# A minibinder interface on a Chloroflexineae Fis family regulator

The target is a Fis family transcriptional regulator from Chloroflexineae, and the sequence used here may represent one domain of it. Its binding site comprises an extended strand and the helices and loops around it. The binder is a 79-residue miniprotein. All structures are models, and every statement about binding rests on prediction rather than measurement.

Target sequence: MPVTLAEVQQLAEQLTPAEQAQLIAHLARRLAETTLIEFPPIPGYSTEDVRSLAREALAVKLYAQGSVSAGWAAQTLGISRRAFLDLLGAYRVPEFDDQIDVAAEARHE

Starting binder: SPPPGLTILIVPRKNKEVFLEKFREIAKKYGVNVTEEDFELVKRLTDEDGPYDLEIDGTPFFLVVTKKQLILLRFPPDN

Predicted structure:
């Protein structure tokens, strides 16, 4: 049986003020850490164009922020690692991390 | 009217429950029928890193699970 809001409110009132503050901060962090973006249809782009662009942009973004390797990104996009590195130039993403991470990331292929 | 466009959901890996709740909300908003089997599959996939291409009730999704994030893209279905 799912927990109701009323039940949670009652339990929260039994907490100390410090505990209530901690719960509020925790919930606020969880809500603020969620990103939900809804785009309208993009003029001039087919559904397939949107899928391809979105996958590509996501892979590049995750690489640029250090979340994935170049090998992972290339594999995800179905292209060679060299092709992915060339793609970064179009997004103006520097490749200097690739020199530092190449040996570690190459182990993942 | 034209169909809705791309939806992007990004949630920290540690907040799996929030991700699953938002997934159900997105599915409901766009009229995607999520069976118990579909939902259990999504739950299982969020425990293992990887890119996953999914199609649920005719709607394509792209799920990316990394050590830090759970990322869901909903694409409009082909007309």
């Amino acid at each position: 049986m799912p927990v109701t809001l009323a039940e949670v409110q009652q339990l929260a009132e039994q907490l100390t003020p410090a505990e209530q503050a901690q719960l509020i901060a925790h919930l606020a962090r969880r809500l603020a850490e969620t990103t939900l973006i809804e785009f309208p249809p993009i003029p001039g782009y087919s559904t397939e164009d949107v899928r391809s662009l979105a996958r590509e942009a996501l892979a590049v973004k995750l690489y640029a922020q250090g979340s994935v390797s170049a090998g992972w990104a290339a594999q995800t996009l179905g292209i060679s690692r060299r092709a992915f590195l060339d793609l970064l130039g179009a997004y103006r993403v520097p490749e200097f991390d690739d020199q530092i991470d190449v040996a570690a990331e190459a182990r993942h292929e | 009217s034209p169909p809705p466009g791309l939806t992007i959901l990004i949630v920290p890996r540690k907040n799996k429950e929030v991700f699953l709740e938002k997934f159900r909300e997105i599915a409901k908003k766009y009229g995607v029928n999520v069976t118990e089997e579909d939902f259990e599959l999504v739950k299982r996939l969020t425990d293992e890193d990887g890119p996953y291409d999914l199609e649920i009730d005719g709607t394509p999704f792209f799920l990316v699970v990394t050590k830090k994030q759970l990322i869901l893209l909903r694409f409009p279905p082909d007309n």

In the starting model, the binder's first strand pairs with the target strand through backbone hydrogen bonds to Thr35, Ile37 and Phe39. The rest of the binder's sheet lies across target Ala54, Leu58, Leu62 and Trp72, while its helix passes target Leu36 and Glu38. Each round makes several substitutions in the parent, meaning the best binder so far, and is compared with it.

## The rim of the interface

In round 1, Y30R+P60Q+D78E makes the predicted interaction with the target stronger relative to the parent, here the starting design. Binder Arg30 forms a salt bridge with target Glu38, where tyrosine offered a hydrogen bond. Binder Gln60 hydrogen bonds to target Arg51, which proline only grazed. The longer Glu78 keeps the salt bridge to that arginine and also rests on target Thr47, which gains a hydrogen bond from the backbone of binder Pro77. Better polar pairing plausibly explains the gain, and all three substitutions are carried forward.

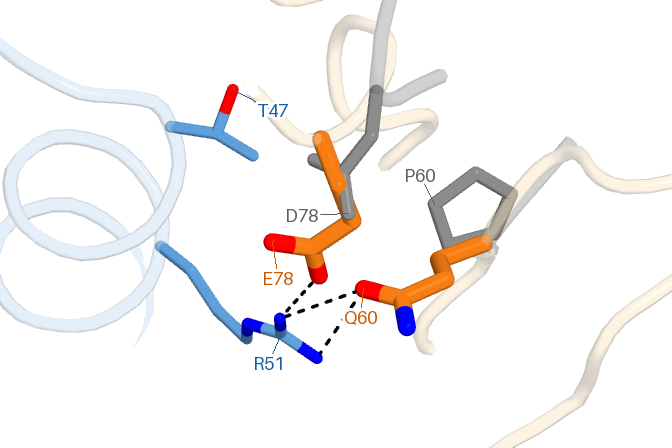
D78E and P60Q beside target Thr47 and Arg51, with old side chains in gray, new ones in orange and target residues in blue. The close-ups each come from a single predicted structure, whose polar contacts are dashed; the discussion ignores those that don't recur across predictions.

In round 2, the G5D+N15F variant is predicted to bind about as well as the parent. Binder Asp5 loses the backbone hydrogen bond that glycine made to target Phe39, although binder Pro4 finds one with target Ile42. Phe15 lies against target His26 and Arg30, adding contact that asparagine largely lacked, while binder Glu78 loses its salt bridge. Gains and losses may cancel, and the parent is kept.

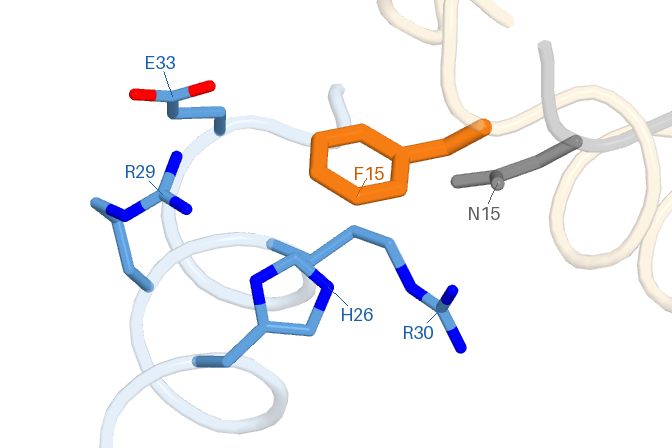
N15F with target His26, Arg29, Arg30 and Glu33.

With K22R+P51G+K68R in combination with P76V, the round 3 binder is expected to bind the target less avidly. Glycine at binder position 51 gives up the proline ring's packing against target Trp72, a likely cost. Neither new arginine makes more than a glancing contact, and binder Gln69 loses its hydrogen bond to target Gln65. Val76 adds a backbone hydrogen bond to target Thr47, but the set is not retained.

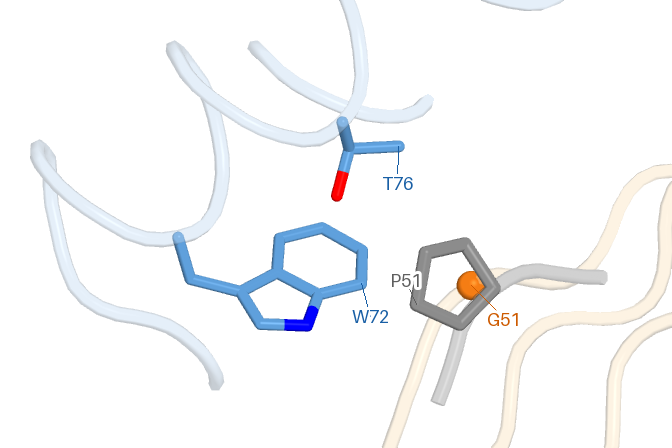
P51G with target Trp72 and Thr76.

## The sheet face and the C-terminal tail

In round 4, G50D+I71K makes the predicted interaction much weaker than the parent's. The variant has no reliable bound model, so only the original contacts can be read. Binder Ile71 sits against target Leu58 and Leu62, and Gly50 lies at the edge of target Trp72. Placing charges beside these nonpolar side chains probably costs hydration without supplying a partner.

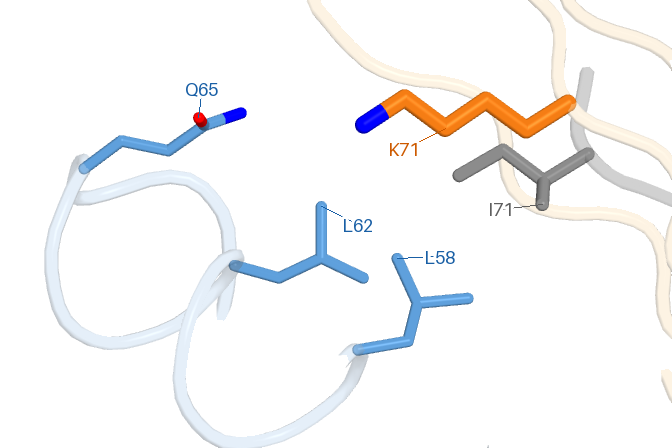
I71K with target Leu58, Leu62 and Gln65.

Versus the parent, the P77D+E78R variant of round 5 is computed to be about an equally good binder. Asp77 preserves the backbone hydrogen bond to target Thr47. Reversing the charge at binder position 78 removes the salt bridge to target Arg51, but binder Asp53 takes up that arginine instead. An acid in the tail therefore appears dispensable. The parent stays unchanged.

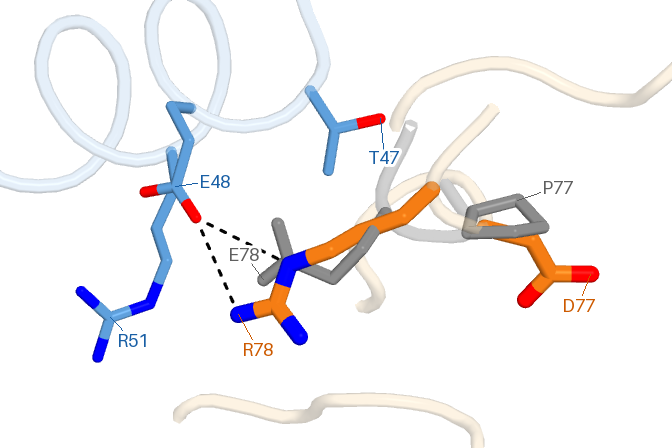
E78R and P77D with target Thr47, Glu48 and Arg51.

With L6F+K22E+I71L+E78Y, the round 6 binder is predicted to bind far less avidly. Binder Leu6 fits among target Phe39, Val50 and Ala54; phenylalanine keeps the strand pairing but leaves Ala54 for Pro41 and Ile42. Binder Leu71 retains both leucine contacts, Glu22 gains a salt bridge to target Arg29, and Tyr78 loses the one to target Arg51. A poorer fit of the ring at position 6 is possible, although the contacts do not account for so large a drop.

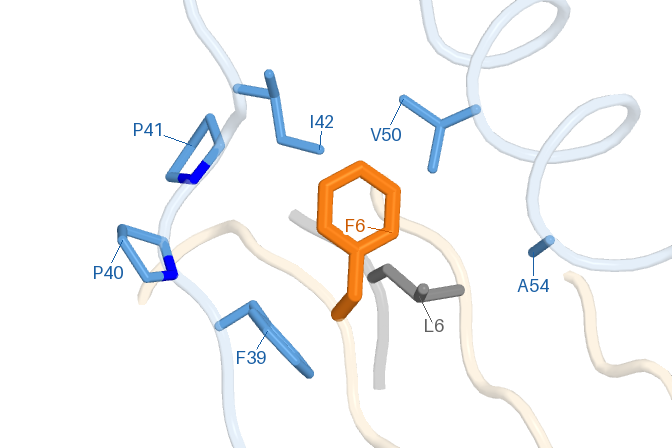
L6F among target Phe39, Pro41, Ile42, Val50 and Ala54.

In round 7, F62L+L73M+F75L greatly weakens the predicted interaction, and no dependable placement of the binder emerges. In the parent, binder Phe62 covers target Arg55, Leu58 and Thr76, Leu73 meets target Ala54, and Phe75 lies along target Arg51. The replacements are all hydrophobic, which suggests that shape matters as well. Flat rings can cover the long arginine side chains in a way that leucine may not.

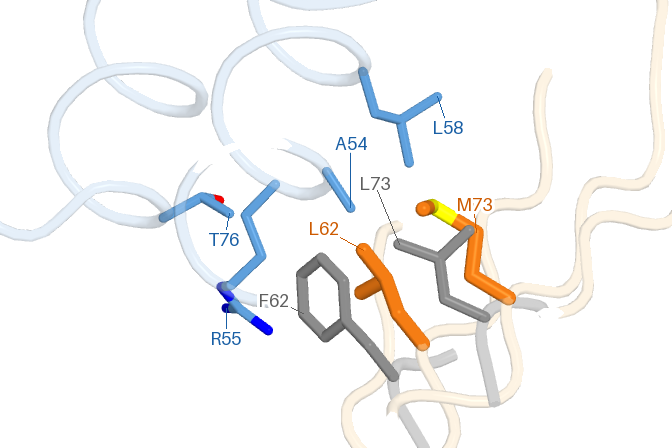
F62L and L73M with target Ala54, Arg55, Leu58 and Thr76.

The I8V+L73W+F75G+E78Q variant of round 8 is, by prediction, much the weaker binder. Its position on the target is uncertain. Valine shortens the binder side chain that meets target Phe39, tryptophan adds bulk opposite target Ala54, and glycine and glutamine remove the ring and the charge that engage target Arg51. Cavities and crowding could both contribute.

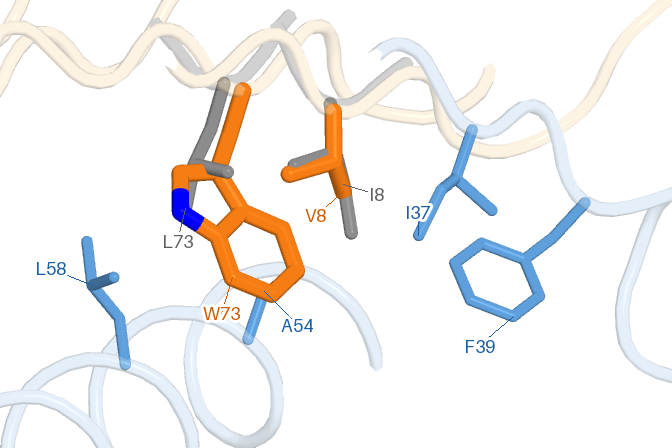
I8V and L73W with target Ile37, Phe39, Ala54 and Leu58.

With L6K+K14Y+F75V+P76L in round 9, modelled binding is far less avid, and the complex cannot be placed with confidence. Binder Lys6 would bring a charge into the nonpolar pocket formed by target Phe39, Val50 and Ala54. Tyr14 cannot reproduce lysine's salt bridge to target Glu33, and Val75 lacks the ring that covered target Arg51. Binder Pro76 had little contact to lose.

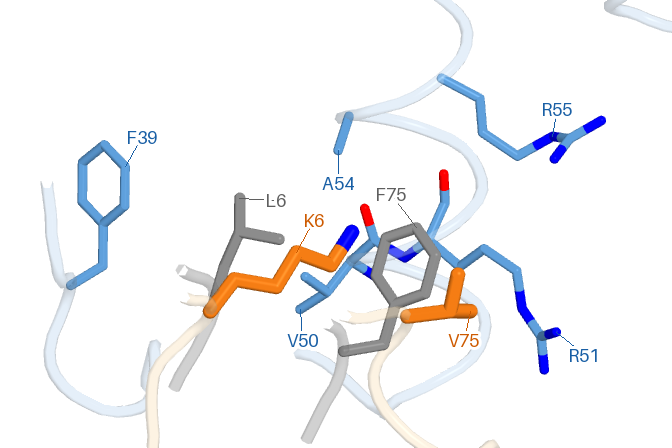
L6K and F75V, superimposed on the parent's pose, with target Phe39, Val50, Arg51, Ala54 and Arg55.

## The paired strand and its pocket

In round 10, L6F+V11I makes the predicted interaction much weaker relative to the parent. Binder Phe6 keeps the same partners as leucine, and Ile11 adds packing on target Thr34. Elsewhere, binder Glu78 comes close to the like charge of target Glu48, and Lys29 packs less against target Glu38. These shifts explain little. L6F is shared with round 6, however, which suggests that the pocket suits leucine better than a rigid ring.

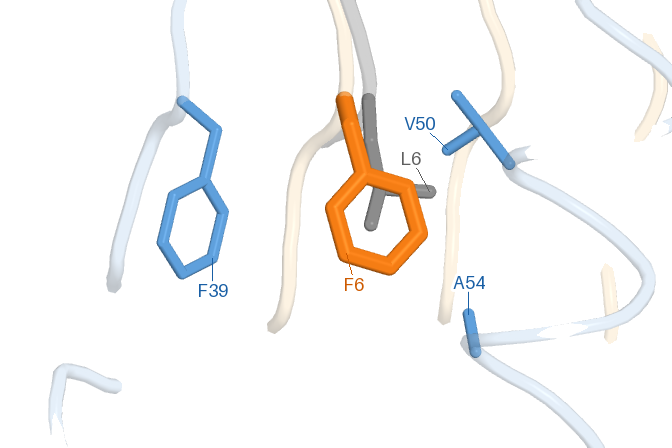
L6F with target Phe39, Val50 and Ala54.

Versus the parent, the I8S+I10F+Q60R+F62L variant of round 11 is expected to be a far weaker binder. No credible complex is obtained. Binder Ile8 and Ile10 pair with target Ile37 and Thr35, and their β-branched side chains favor a strand conformation. Serine would also give up the hydrophobic contact with target Phe39. In addition, binder Arg60 would face target Arg51 with a like charge, and Leu62 again removes an aromatic ring from the sheet face.

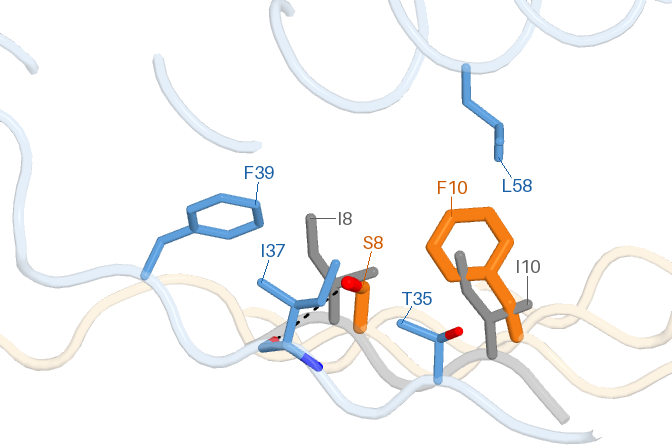
I8S and I10F with target Thr35, Ile37, Phe39 and Leu58.

With G5I+Q69E, the round 12 binder is predicted to bind the target more avidly. Binder Ile5 keeps glycine's backbone hydrogen bond to target Phe39 and adds a side chain that nestles among Phe39, Pro40, Pro41, Thr47 and Val50. Nearby, binder Pro2 settles on target Pro41, and Pro4 and Thr7 engage target Glu38, though a few contacts elsewhere lapse. Binder Glu69 hydrogen bonds to target Gln65 as glutamine did. The new packing is the more visible explanation, but the two substitutions are not tested apart. Both enter the parent.

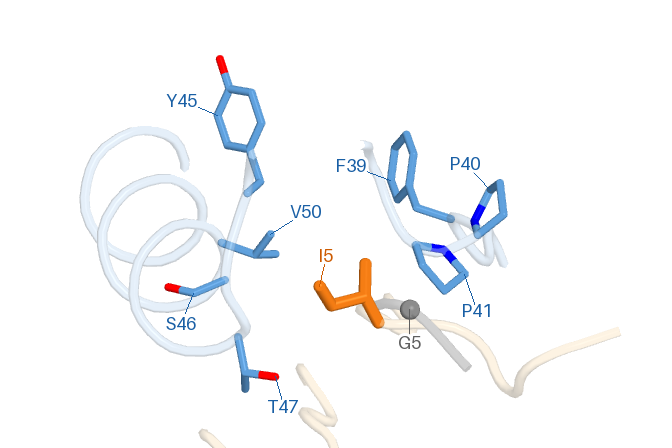
G5I among target Phe39, Pro40, Pro41, Thr47 and Val50.

In round 13, I5L+V18R+P51V+F75Y makes the computed interaction far weaker. Binder Leu5 stays paired with the target backbone but no longer packs against Phe39 or Thr47, touching Ile42 instead. Binder Tyr75 keeps target Arg51 but loses Val50 and Ala54, perhaps because its hydroxyl is awkward to accommodate. Arg18 trades packing on target Arg30 for a hydrogen bond to Thr34, and Val51 retains proline's partners. Small changes of shape may be costly at binder positions 5 and 75.

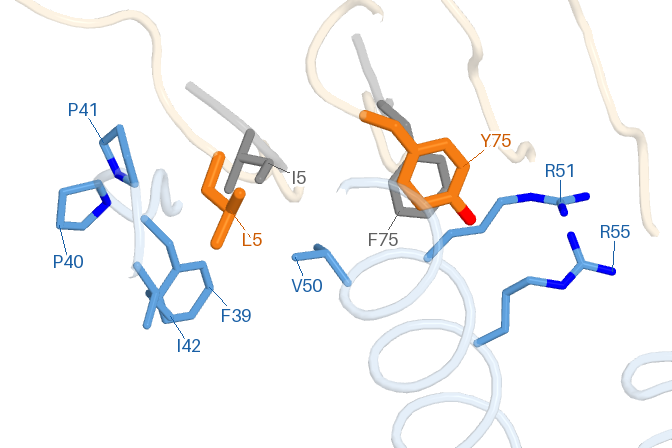
I5L and F75Y with target Phe39, Pro40, Pro41, Ile42, Val50 and Arg51.

## The hairpin and neighboring contacts

The E17Q+T66V+E69V variant of round 14 is predicted to be much the weaker binder. Binder positions 66 and 69 flank the turn between the third and fourth strands. Val69 cannot hydrogen bond to target Gln65 and makes no lasting contact, whereas positions 17 and 66 were only lightly engaged to begin with. Binder Leu73 also loses target Leu58, and Ile5 loses target Pro40. The turn may need a polar anchor to seat the sheet.

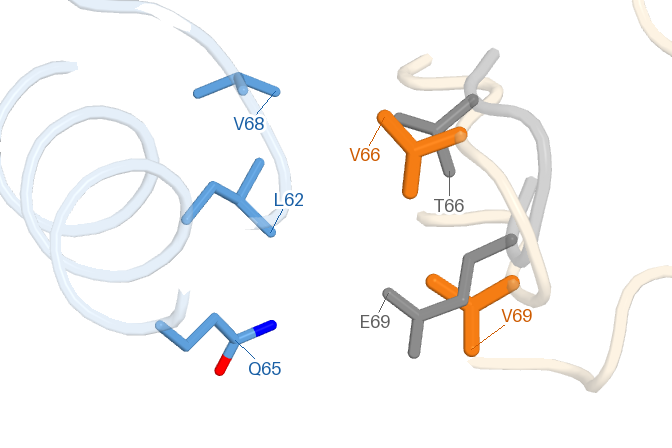
E69V and T66V with target Leu62, Gln65 and Val68.

With E17K+K68D+I71V+P76K in round 15, the binder is expected to bind more avidly. Binder Asp68 rests against and hydrogen bonds to target Ser67, which lysine only brushed. The smaller Val71 keeps target Leu58 but releases Leu62, which binder Thr66 now contacts, and Glu69 gains a salt bridge to target Lys61. Binder Lys76 bonds to target Thr47 through its backbone, while Lys17 has no stable partner. The hairpin seems to seat more closely, although no single substitution can be credited. All four are carried forward.

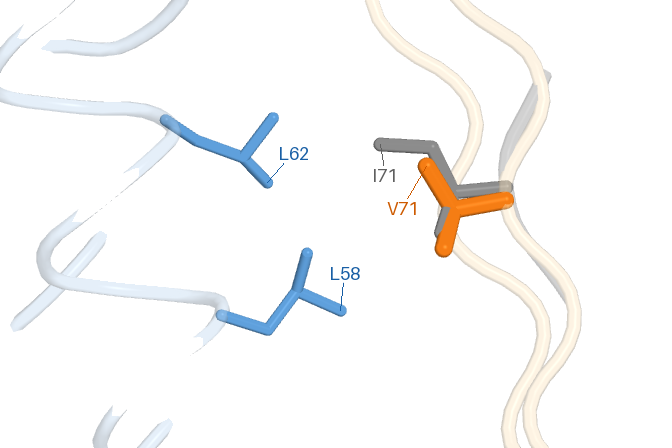
I71V with target Leu58 and Leu62.

In round 16, I5Y+R30H+E69N+E78H makes the predicted interaction much weaker relative to this new parent. Binder Tyr5 packs on target Pro41, Ser46 and Thr47 but no longer on Phe39, Pro40 or Val50. Binder His30 reduces the salt bridge with target Glu38 to a hydrogen bond, and the short, neutral Asn69 loses its bonds to target Lys61 and Gln65. A new hydrogen bond from binder His78 to target Thr47 apparently does not compensate.

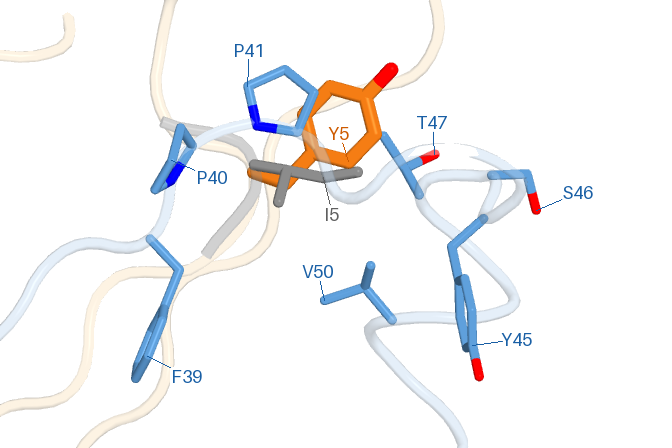
I5Y with target Phe39, Pro40, Pro41, Ser46, Thr47 and Val50.

Versus the parent, the R30H+E69Y variant of round 17 is modelled as the weaker binder. Binder His30 again makes only a hydrogen bond to target Glu38. Tyr69 skims target Gln65 and Ser67 and offers no charge to Lys61. The loss of both salt bridges is a plausible cause, and the larger drop in round 16 may reflect its other changes, including Tyr5.

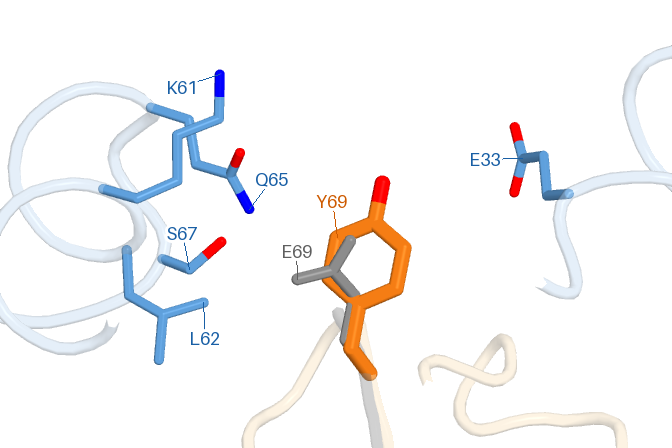
E69Y with target Lys61, Leu62, Gln65 and Ser67.

With P12S+D53E+F62L, the round 18 binder is predicted to bind less avidly. Binder Ser12 loses most of proline's contact with target Glu33. Asp53 bridges target Arg51 and Arg55, whereas the longer Glu53 pairs only with Arg55. Binder Leu62 scarcely reaches target Arg55 and Leu58, which supports the earlier inference that this position needs a broad ring.

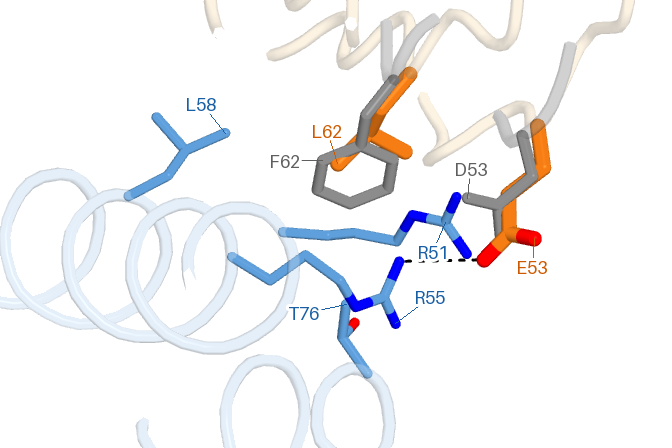
D53E and F62L with target Arg51, Arg55, Leu58 and Thr76.

In round 19, I10L+F62H+E69D+V71F makes the predicted interaction far weaker. Binder Leu10 preserves the contacts with target Thr35, but the more polar His62 keeps target Arg55 and loses Leu58. Binder Asp69 has glutamate's charge yet bonds to neither target Lys61 nor Gln65, suggesting that reach matters. Phe71 regains target Leu62 while binder Asp68 comes away from target Ser67, so its bulk may lift the hairpin.

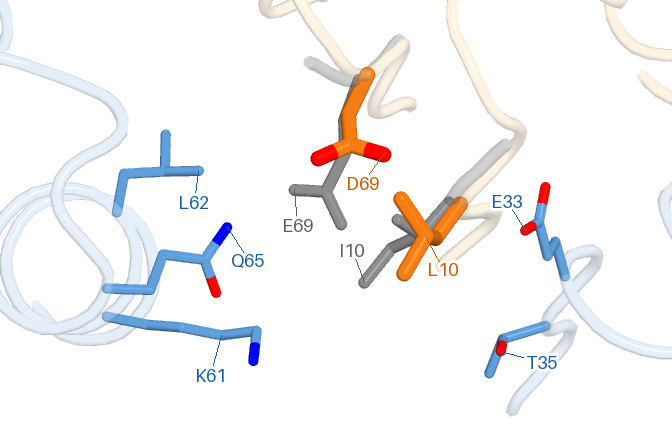
I10L and E69D with target Glu33, Thr35, Lys61, Leu62 and Gln65.

## The assembled interface

The best design overall is the round 15 variant, which carries G5I+E17K+Y30R+P60Q+K68D+E69 from Q69E, together with I71V+P76K+D78E. Its interface is modelled with confidence, and it is predicted to bind far more strongly than the starting design.

Final binder: SPPPILTILIVPRKNKKVFLEKFREIAKKRGVNVTEEDFELVKRLTDEDGPYDLEIDGTQFFLVVTKDELVLLRFKPEN

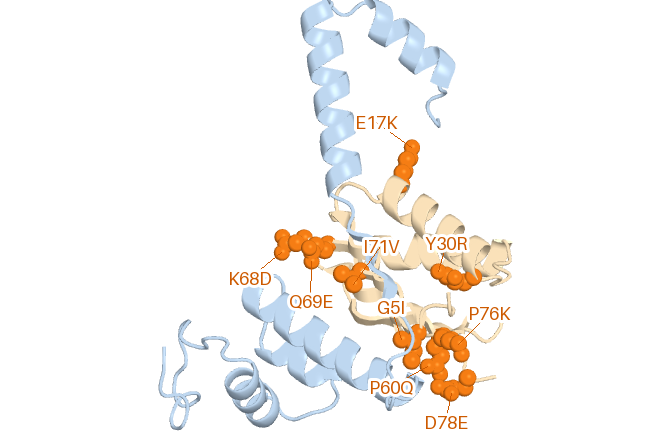
The whole final complex, with the target in pale blue, the binder in pale orange and side chains that differ from the start as orange spheres.

Because substitutions always come in groups, preferences at single positions remain inferences. The predictions favor a binder strand that pairs with target Thr35, Ile37 and Phe39 and carries branched aliphatic side chains: Ile5 against target Phe39, Pro40, Pro41 and Val50, Leu6 in the pocket by target Ala54, and Ile8 and Ile10 along the strand. Across the target helices, they favor binder Phe62 and Phe75 over target Arg55 and Arg51, Leu73 and a compact Val71 against target Leu58, and Pro51 against target Trp72.

Around this core, the models prefer polar side chains of matching charge and length. Binder Arg30 serves target Glu38, Lys14 serves Glu33, Asp53 serves Arg51 and Arg55, Asp68 serves Ser67, and Glu69 serves Lys61 and Gln65. Binder positions 77 and 78 appear more tolerant. The predictions argue against charges at binder positions 6 and 71, aromatic rings at 5, 6 and 71, replacement of either central phenylalanine, and a shorter or uncharged side chain in place of Glu69.